The target is a phage tail assembly chaperone protein (E, or 41 or 14) from Burkholderiales.

Target sequence: MTSTTPPTAATVEEATTPAPADNTIILDTPLQRGTTTIAEITLRKPSAGELRGLSLQRLHQADTDEILKLLPRITTPTLTPPECARLDPADLSEAGGHIISFLLKKAVRESVLQTA

Starting nanobody, numbered sequentially along the chain: EVQLLESGGGEVQPGGSLRLSCAASGFTVGDDFMSWYRQAPGKQREWVSYISDDGITGYAESVKGRFTISRDNAKNTLYLQMSSLRAEDTAVYYCAKILDIRYFFRYYEDYAVWGQGTLVTVKP

Co-folded model of the target and the binder:
């Protein structure tokens, strides 16, 4: 995995690494909730039960409708469906990447290191 | 050193087919999240397709049903089979080894290792 450059979003290259550590998205377009401004949201890995009623295939394709159905279940602060529907498209796309990363396993990479 | 070398680009008529190849060295293609992107003249680079280490694939809506990503682990090579090509598919196509899956839709320039690209031109 490591290569010619250190790929550490967590080492905090604030000048060239635009995303915060972990699964926090700083919204390009903050959401307004009355007088409160939501400037960032954090995504967590859903449980299998939280995926009920959703298509894993459509989530892997970053399908907009499917992502919008999942976000209220896994965001902090918890976003309502209308709030999710008002997200900037760029913020929604970033959320799609985080969601796909939750659904994909890295076991093969770790297994290869042990067997080689 | 991780290296990616794309090939297979060229000129093709609308409705035609091409197969792009990405020869990899310094890592094993089958162990990584691999992706194709493309960049049309004057536009930003955009995601086209991915294949995960487990073989799960995803496609941009504009290419779904027309493009197929695959790999040959014995040759350490990633492929993009393109069919039913259209003028809007004209672009430089880039192979990428994704370093952080969270950012493969946004900020991918900083979280991937890139090849130099191969040009696909679909004649009007």
């Amino acid at each position: 995995m490591t290569s010619t450059t250190p790929p550490t979003a967590a080492t905090v290259e604030e000048a060239t690494t635009p995303a915060p550590a972990d699964n926090t998205i700083i919204l390009d377009t903050p959401l307004q909730r009355g007088t409160t401004t939501i400037a960032e949201i954090t995504l967590r890995k859903p449980s299998a039960g939280e995926l009920r009623g959703l298509s894993l295939q459509r989530l892997h394709q970053a399908d907009t409708d499917e992502i919008l159905k999942l976000l209220p279940r896994i965001t902090t602060p918890t976003l309502t469906p209308p709030e999710c529907a008002r997200l900037d498209p760029a913020d929604l796309s970033e959320a799609g990447g985080h969601i796909i990363s939750f659904l994909l396993k890295k076991a093969v990479r770790e297994s290869v290191l042990q067997t080689a | 050193e991780v290296q990616l070398l794309e090939s297979g680009g060229g000129e093709v008529q609308p409705g035609g087919s091409l197969r792009l190849s990405c020869a990899a060295s310094g890592f094993t293609v089958g162990d990584d999240f691999m992706s194709w992107y493309r960049q049309a003249p004057g536009k930003q680079r955009e995601w086209v397709s991915y294949i995960s280490d487990d073989g799960i694939t995803g496609y941009a809506e504009s290419v779904k049903g027309r493009f197929t990503i695959s790999r040959d682990n014995a040759k350490n090579t990633l492929y993009l089979q393109m069919s039913s090509l259209r003028a809007e598919d004209t672009a430089v196509y880039y192979c990428a080894k994704i370093l952080d899956i969270r950012y493969f839709f946004r900020y991918y320039e900083d979280y991937a290792v890139w090849g130099q690209g191969t040009l696909v031109t679909v004649k009007p």

Every structure and outcome here is computed, and none has been confirmed by experiment.

The first variant changes the binder's Ser52 to Thr and Tyr111 to Thr. Ser52, in CDR2, grazes target Leu104, while Tyr111, in CDR3, has no stable contact. Predicted affinity falls sharply relative to the starting design, which remains the baseline. The variant cannot be placed reliably on the target, and the sparse original contacts do not explain why.

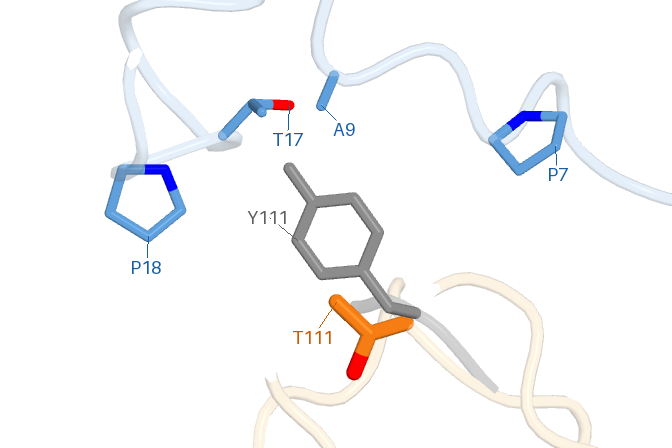
Tyr111 to Thr, overlaid on the earlier pose, with the old side chain gray, the new one orange, and target Pro7, Ala9, Thr17 and Pro18 blue. Throughout, dashed lines are the polar contacts of just the one model drawn; a bond that most other predictions lack is treated as absent in the text.

Next come Asp31 to Leu in CDR1 and Arg102 to Asp in CDR3. Asp31 brushes target Val112, and Arg102 rests against target His98. Our calculations indicate that the pair strongly disfavors complex formation, and no dependable binding geometry emerges. Reversing a charge at the interface is a plausible cause, though either mutation could be responsible.

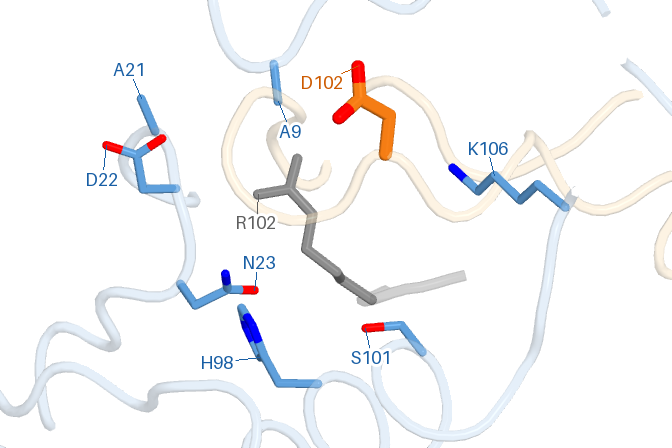
Arg102 to Asp, overlaid on the earlier pose near target Asp22, Asn23 and His98.

Phe104 to Ile replaces a CDR3 ring that lies against target Gly97 and Ile100. The binder is predicted to hold more tightly, and this variant becomes the baseline.

The isoleucine only skims target Gly97, but the whole binder shifts. Its Phe33 now meets target Val112, its Ile101 forms a backbone-to-backbone hydrogen bond with that same valine, and its Arg102 reaches target Leu113. In exchange, binder Thr57 loses a hydrogen bond to target Gln61, and Ile101 leaves target Leu104. The smaller side chain may help by letting its neighbors settle into a better arrangement.

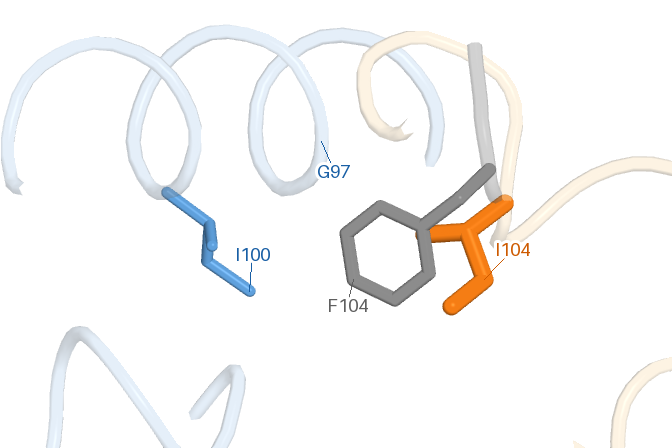
Phe104 to Ile beside target Gly97 and Ile100.

One step along CDR3, Phe105 becomes Ser. The phenylalanine covers target Ala62, Ser93, Gly96, Gly97 and Ile100. Computed affinity drops steeply, leaving no trustworthy pose. Glycines leave room on a helix surface for a flat ring to lie close, and a small, polar serine probably cannot fill that space.

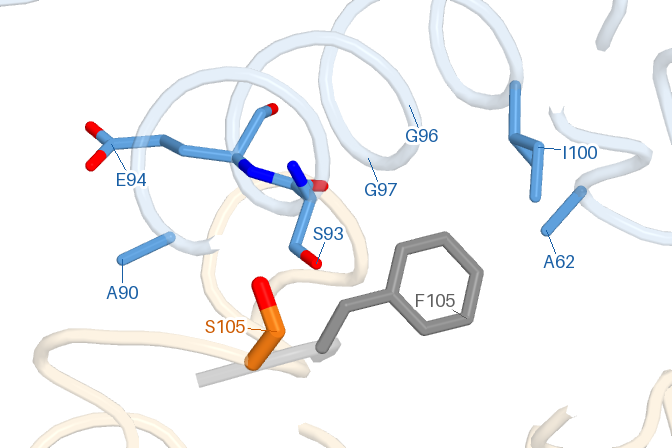
Phe105 to Ser, overlaid on the earlier pose among target Ala62, Ser93, Gly96, Gly97 and Ile100.

Arg102 to Lys alters a binder residue that now forms a salt bridge with target Asp22 and leans on target His98 and Leu113. The calculations weigh heavily against this complex and settle on no clear placement. Lysine keeps the positive charge, so the site appears to need more than that, perhaps arginine's flat guanidinium group with its spread of hydrogen bond donors.

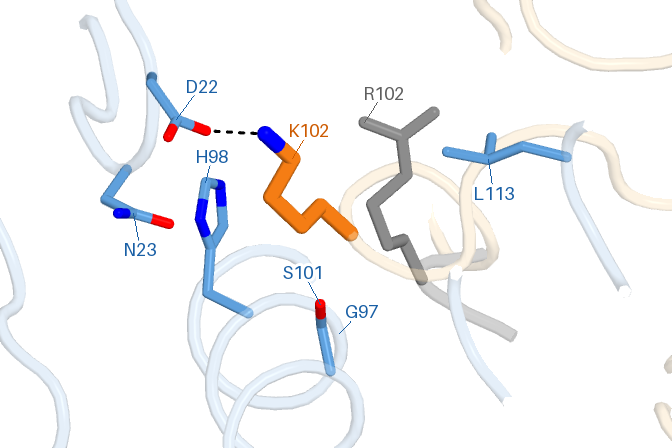
Arg102 to Lys with target Asp22, His98 and Leu113.

Another variant combines Thr57 to Val in CDR2 with Phe105 to Trp. Thr57 lightly touches target Gln61, while Phe105 occupies the patch around target Gly96 and Gly97. Binding is expected to be far looser than the baseline's, and the new contacts are uncertain. Tryptophan may be too bulky for the patch, but its effect cannot be separated from the valine's.

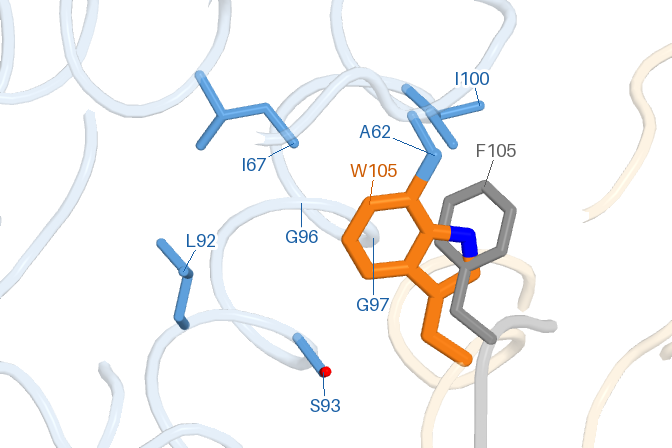
Phe105 to Trp with target Ala62, Ser93, Gly96, Gly97 and Ile100.

Arg106 to Asn changes a CDR3 residue that makes salt bridges with target Asp28 and Glu94 and sits against target Ala90. Predicted affinity increases, and the mutation joins the baseline.

Asn106 hydrogen bonds to the backbone of target Ala90 and Glu94 while staying packed against Glu94. Binder Arg102 also gains a hydrogen bond to the backbone of target Asp22. Exposed salt bridges often contribute little once the cost of shedding water is paid, so a short amide close to the helix may be the better fit.

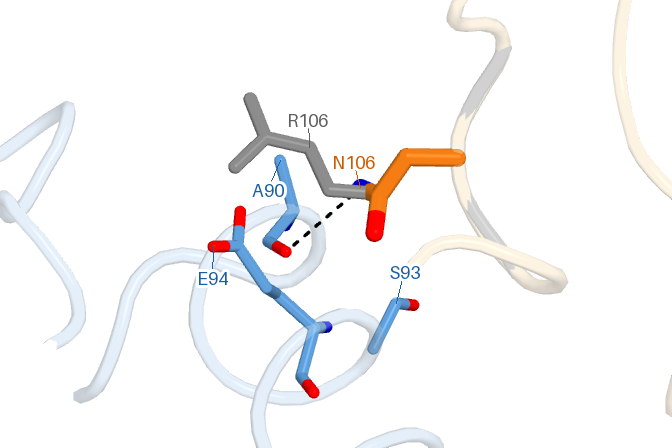
Arg106 to Asn near target Ala90, Ser93 and Glu94, with the old binder overlaid on the new pose.

Arg102 to Thr is then paired with Tyr107 to Leu, also in CDR3. The arginine bonds to the backbone of target Asp22 and Gln114 and contacts target His98 and Leu113, whereas Tyr107 has no lasting partner. Our calculations indicate that complex formation is strongly disfavored, with no reliable pose. Threonine is probably too short to span arginine's contacts, although the leucine may also contribute.

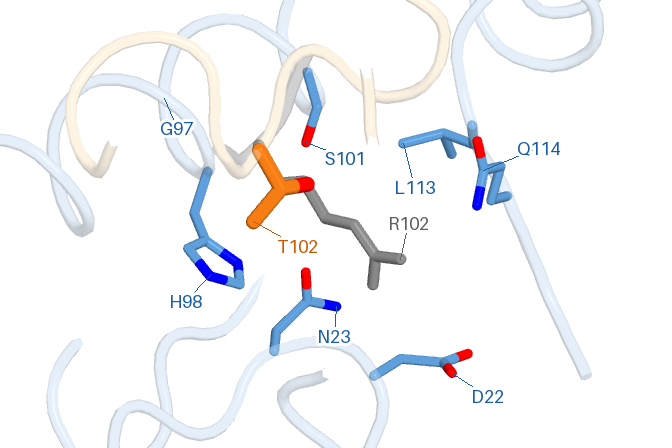
Arg102 to Thr, overlaid on the earlier pose near target Asp22, His98, Leu113 and Gln114.

The next variant carries Ile101 to Pro and Asn106 to Gly. Binder Ile101 nestles among target Ile100, Ser101 and Val112, sharing a backbone hydrogen bond with the valine, while Asn106 holds target Ala90 and Glu94. The binder is predicted to be much looser and cannot be positioned with confidence. Either change could explain this: proline has no backbone NH to donate, and glycine has no side chain to reach the helix.

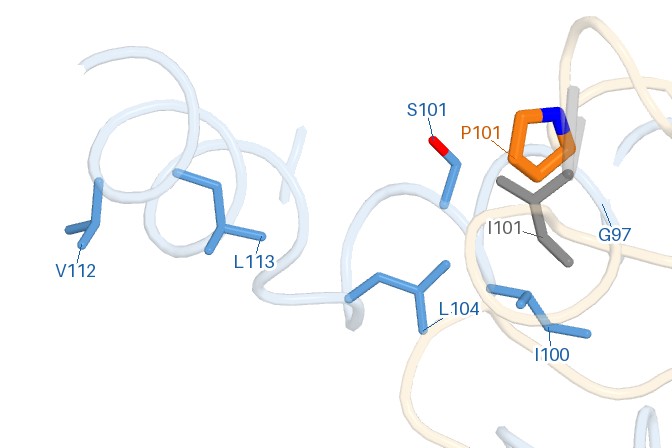
Ile101 to Pro with target Ile100, Ser101 and Val112.

Ile101 to Leu comes with Tyr108 to Asn. Ile101 has the contacts just described, and Tyr108, further along CDR3, hydrogen bonds to target Glu94. Modelled affinity decreases greatly, and no convincing pose is found. Leucine's different branching may fit poorly, or the shorter asparagine may fail to reach the glutamate.

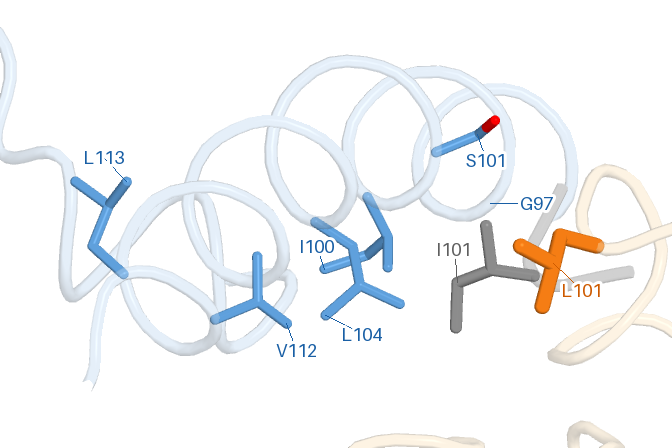
Ile101 to Leu with target Ile100, Ser101 and Val112.

Tyr111 to Gly removes a binder side chain that now rests on target Gln114. By our calculations, this disfavors the complex. Glycine makes no persistent contact, and the pose shifts. Binder Lys64 gains a hydrogen bond to target Gln61 and Asn106 meets target Ser93, but binder Asp100 loses its hold on target Leu113 and Gln114. A suitable side chain at 111 seems to help secure the target's C-terminal tail.

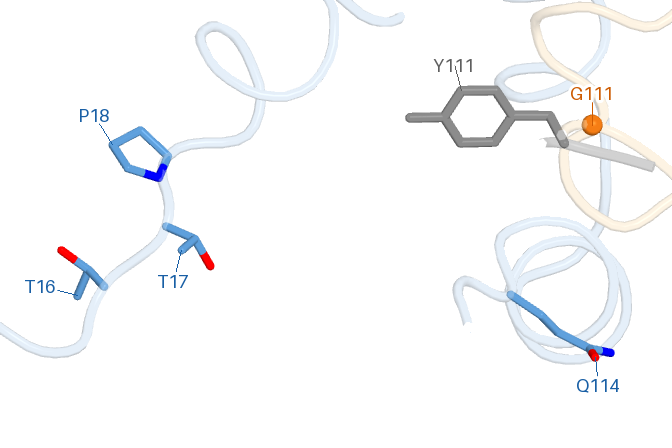
Tyr111 to Gly with target Thr16, Thr17, Pro18 and Gln114.

Asn106 to Tyr and Tyr111 to Glu together alter the binder's contacts with target Ala90 and Glu94 on one side and Gln114 on the other. Expected binding is far weaker than the baseline's, with the geometry unresolved. Tyrosine could crowd the helix, or a negative charge could suit position 111 poorly.

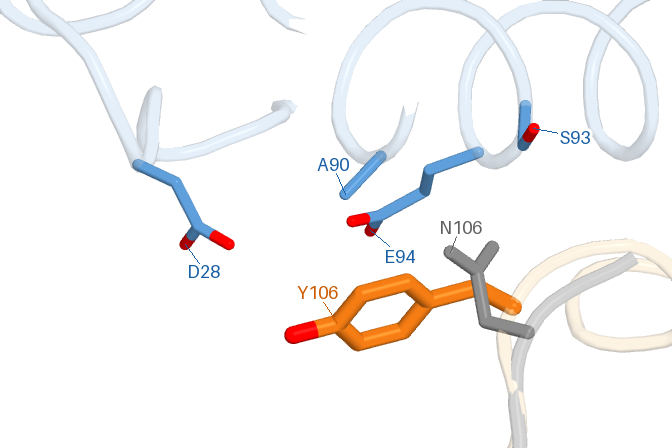
Asn106 to Tyr with target Asp28, Ala90, Ser93 and Glu94.

In CDR2, Asp53 to Ser accompanies Asp54 to Glu. Asp53 just reaches target Val108, and Asp54 has no consistent contact. Predicted affinity rises, so both mutations are carried forward. Each new residue only brushes Val108, which does little to explain the gain. Having less negative charge beside a hydrophobic side chain is one possibility.

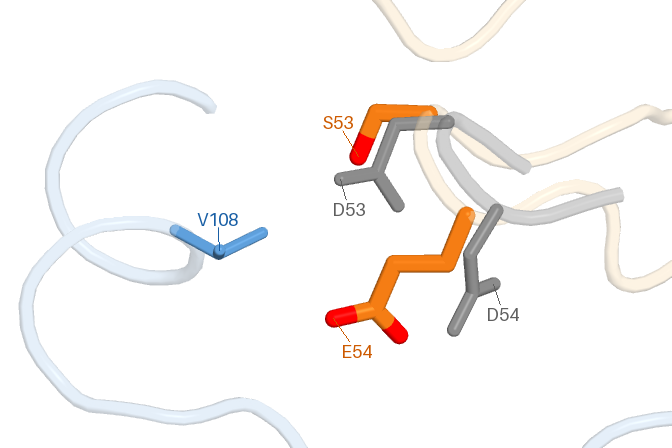
Asp53 to Ser and Asp54 to Glu beside target Val108.

Back in CDR3, Tyr103 to Leu is combined with Asn106 to Ser. Both original residues lie against target Glu94, and Asn106 also bonds to the target backbone there and at Ala90. The calculations strongly disfavor this variant's complex.

Leu103 still touches Glu94, but Ser106 has no stable contact. Hydrogen bonds also disappear between binder Asp100 and target Gln114, and between binder Tyr108 and target Glu94. This suggests that serine is too short, without ruling out a cost from the leucine.

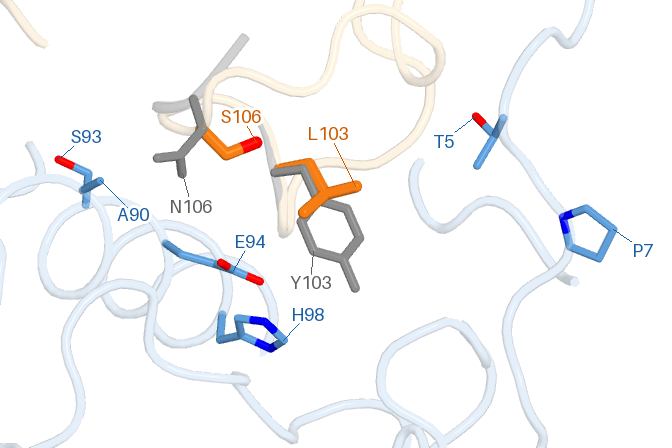
Asn106 to Ser and Tyr103 to Leu with target Ala90, Ser93, Glu94 and His98.

Asp32 to Asn in CDR1 is tested with Tyr111 to Lys. Asp32 has no regular target partner, while Tyr111 leans on target Gln114. The binder is predicted to be tighter, and both mutations enter the baseline. Asn32 still makes no lasting contact, but Lys111 hydrogen bonds to Gln114. A long donor suits glutamine's amide and may account for the gain, though neither mutation is tested alone.

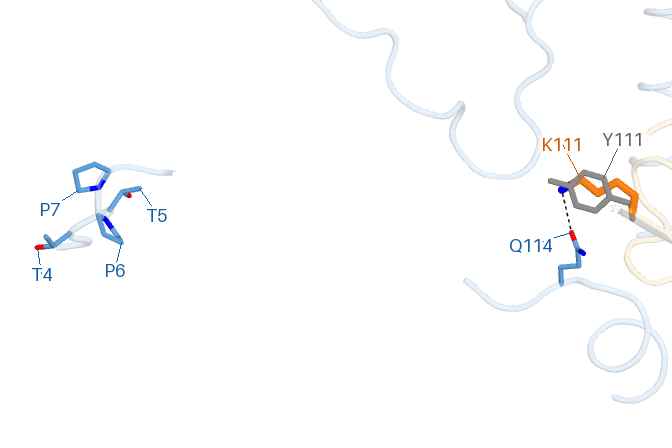
Tyr111 to Lys with target Gln114 and the stretch from Thr4 to Pro7.

Glu54 to Val is paired with Phe105 to His. Binder Glu54 grazes target Val108, and Phe105 spans the patch around target Gly96 and Gly97. Computed affinity decreases, so the baseline stands. Val54 has no stable contact, and binder Asn106 stops packing against target Glu94. His105 touches target Ser93 and bonds to its backbone but gives up the rest of the patch, a trade that probably costs more than it returns.

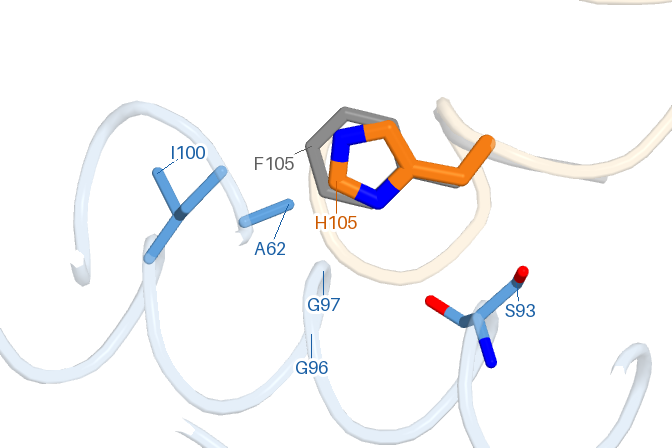
Phe105 to His with target Ala62, Ser93, Gly96, Gly97 and Ile100.

The best design overall carries Asp32 to Asn, Asp53 to Ser, Asp54 to Glu, Phe104 to Ile, Arg106 to Asn and Tyr111 to Lys. It has a confidently modelled interface and is predicted to bind far better than the starting nanobody.

Final sequence: EVQLLESGGGEVQPGGSLRLSCAASGFTVGDNFMSWYRQAPGKQREWVSYISSEGITGYAESVKGRFTISRDNAKNTLYLQMSSLRAEDTAVYYCAKILDIRYIFNYYEDKAVWGQGTLVTVKP

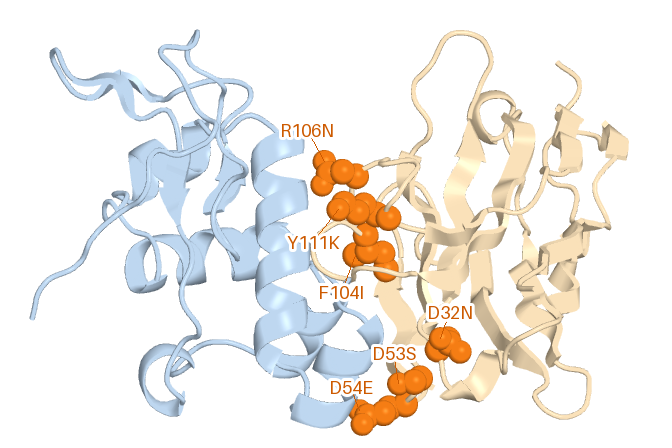
The final complex, with the target pale blue, the binder pale orange and side chains that differ from the start as orange spheres.

For this target, the predictions favor an interface carried by CDR3. They prefer phenylalanine at binder position 105, covering the target's helical glycines, and arginine at 102, reaching target Asp22, His98 and Leu113. At 104, isoleucine does better than the larger phenylalanine, and at 106, an asparagine bonding to the target backbone does better than a salt-bridging arginine.

Evidence from paired mutations is less certain, but supports isoleucine at 101 against target Val112, tyrosine at 108 for target Glu94, lysine at 111 for target Gln114, and a less acidic CDR2. Binder Phe33, Tyr50 and Ile56 add packing but are never varied.

The predictions argue against lysine at 102, serine at 105 and glycine at 111, each costly on its own. They also discourage other rings at 105 and replacements for Asn106, since every variant containing one fares worse. At these central positions, shape and reach appear to matter more than keeping the same charge or chemical class.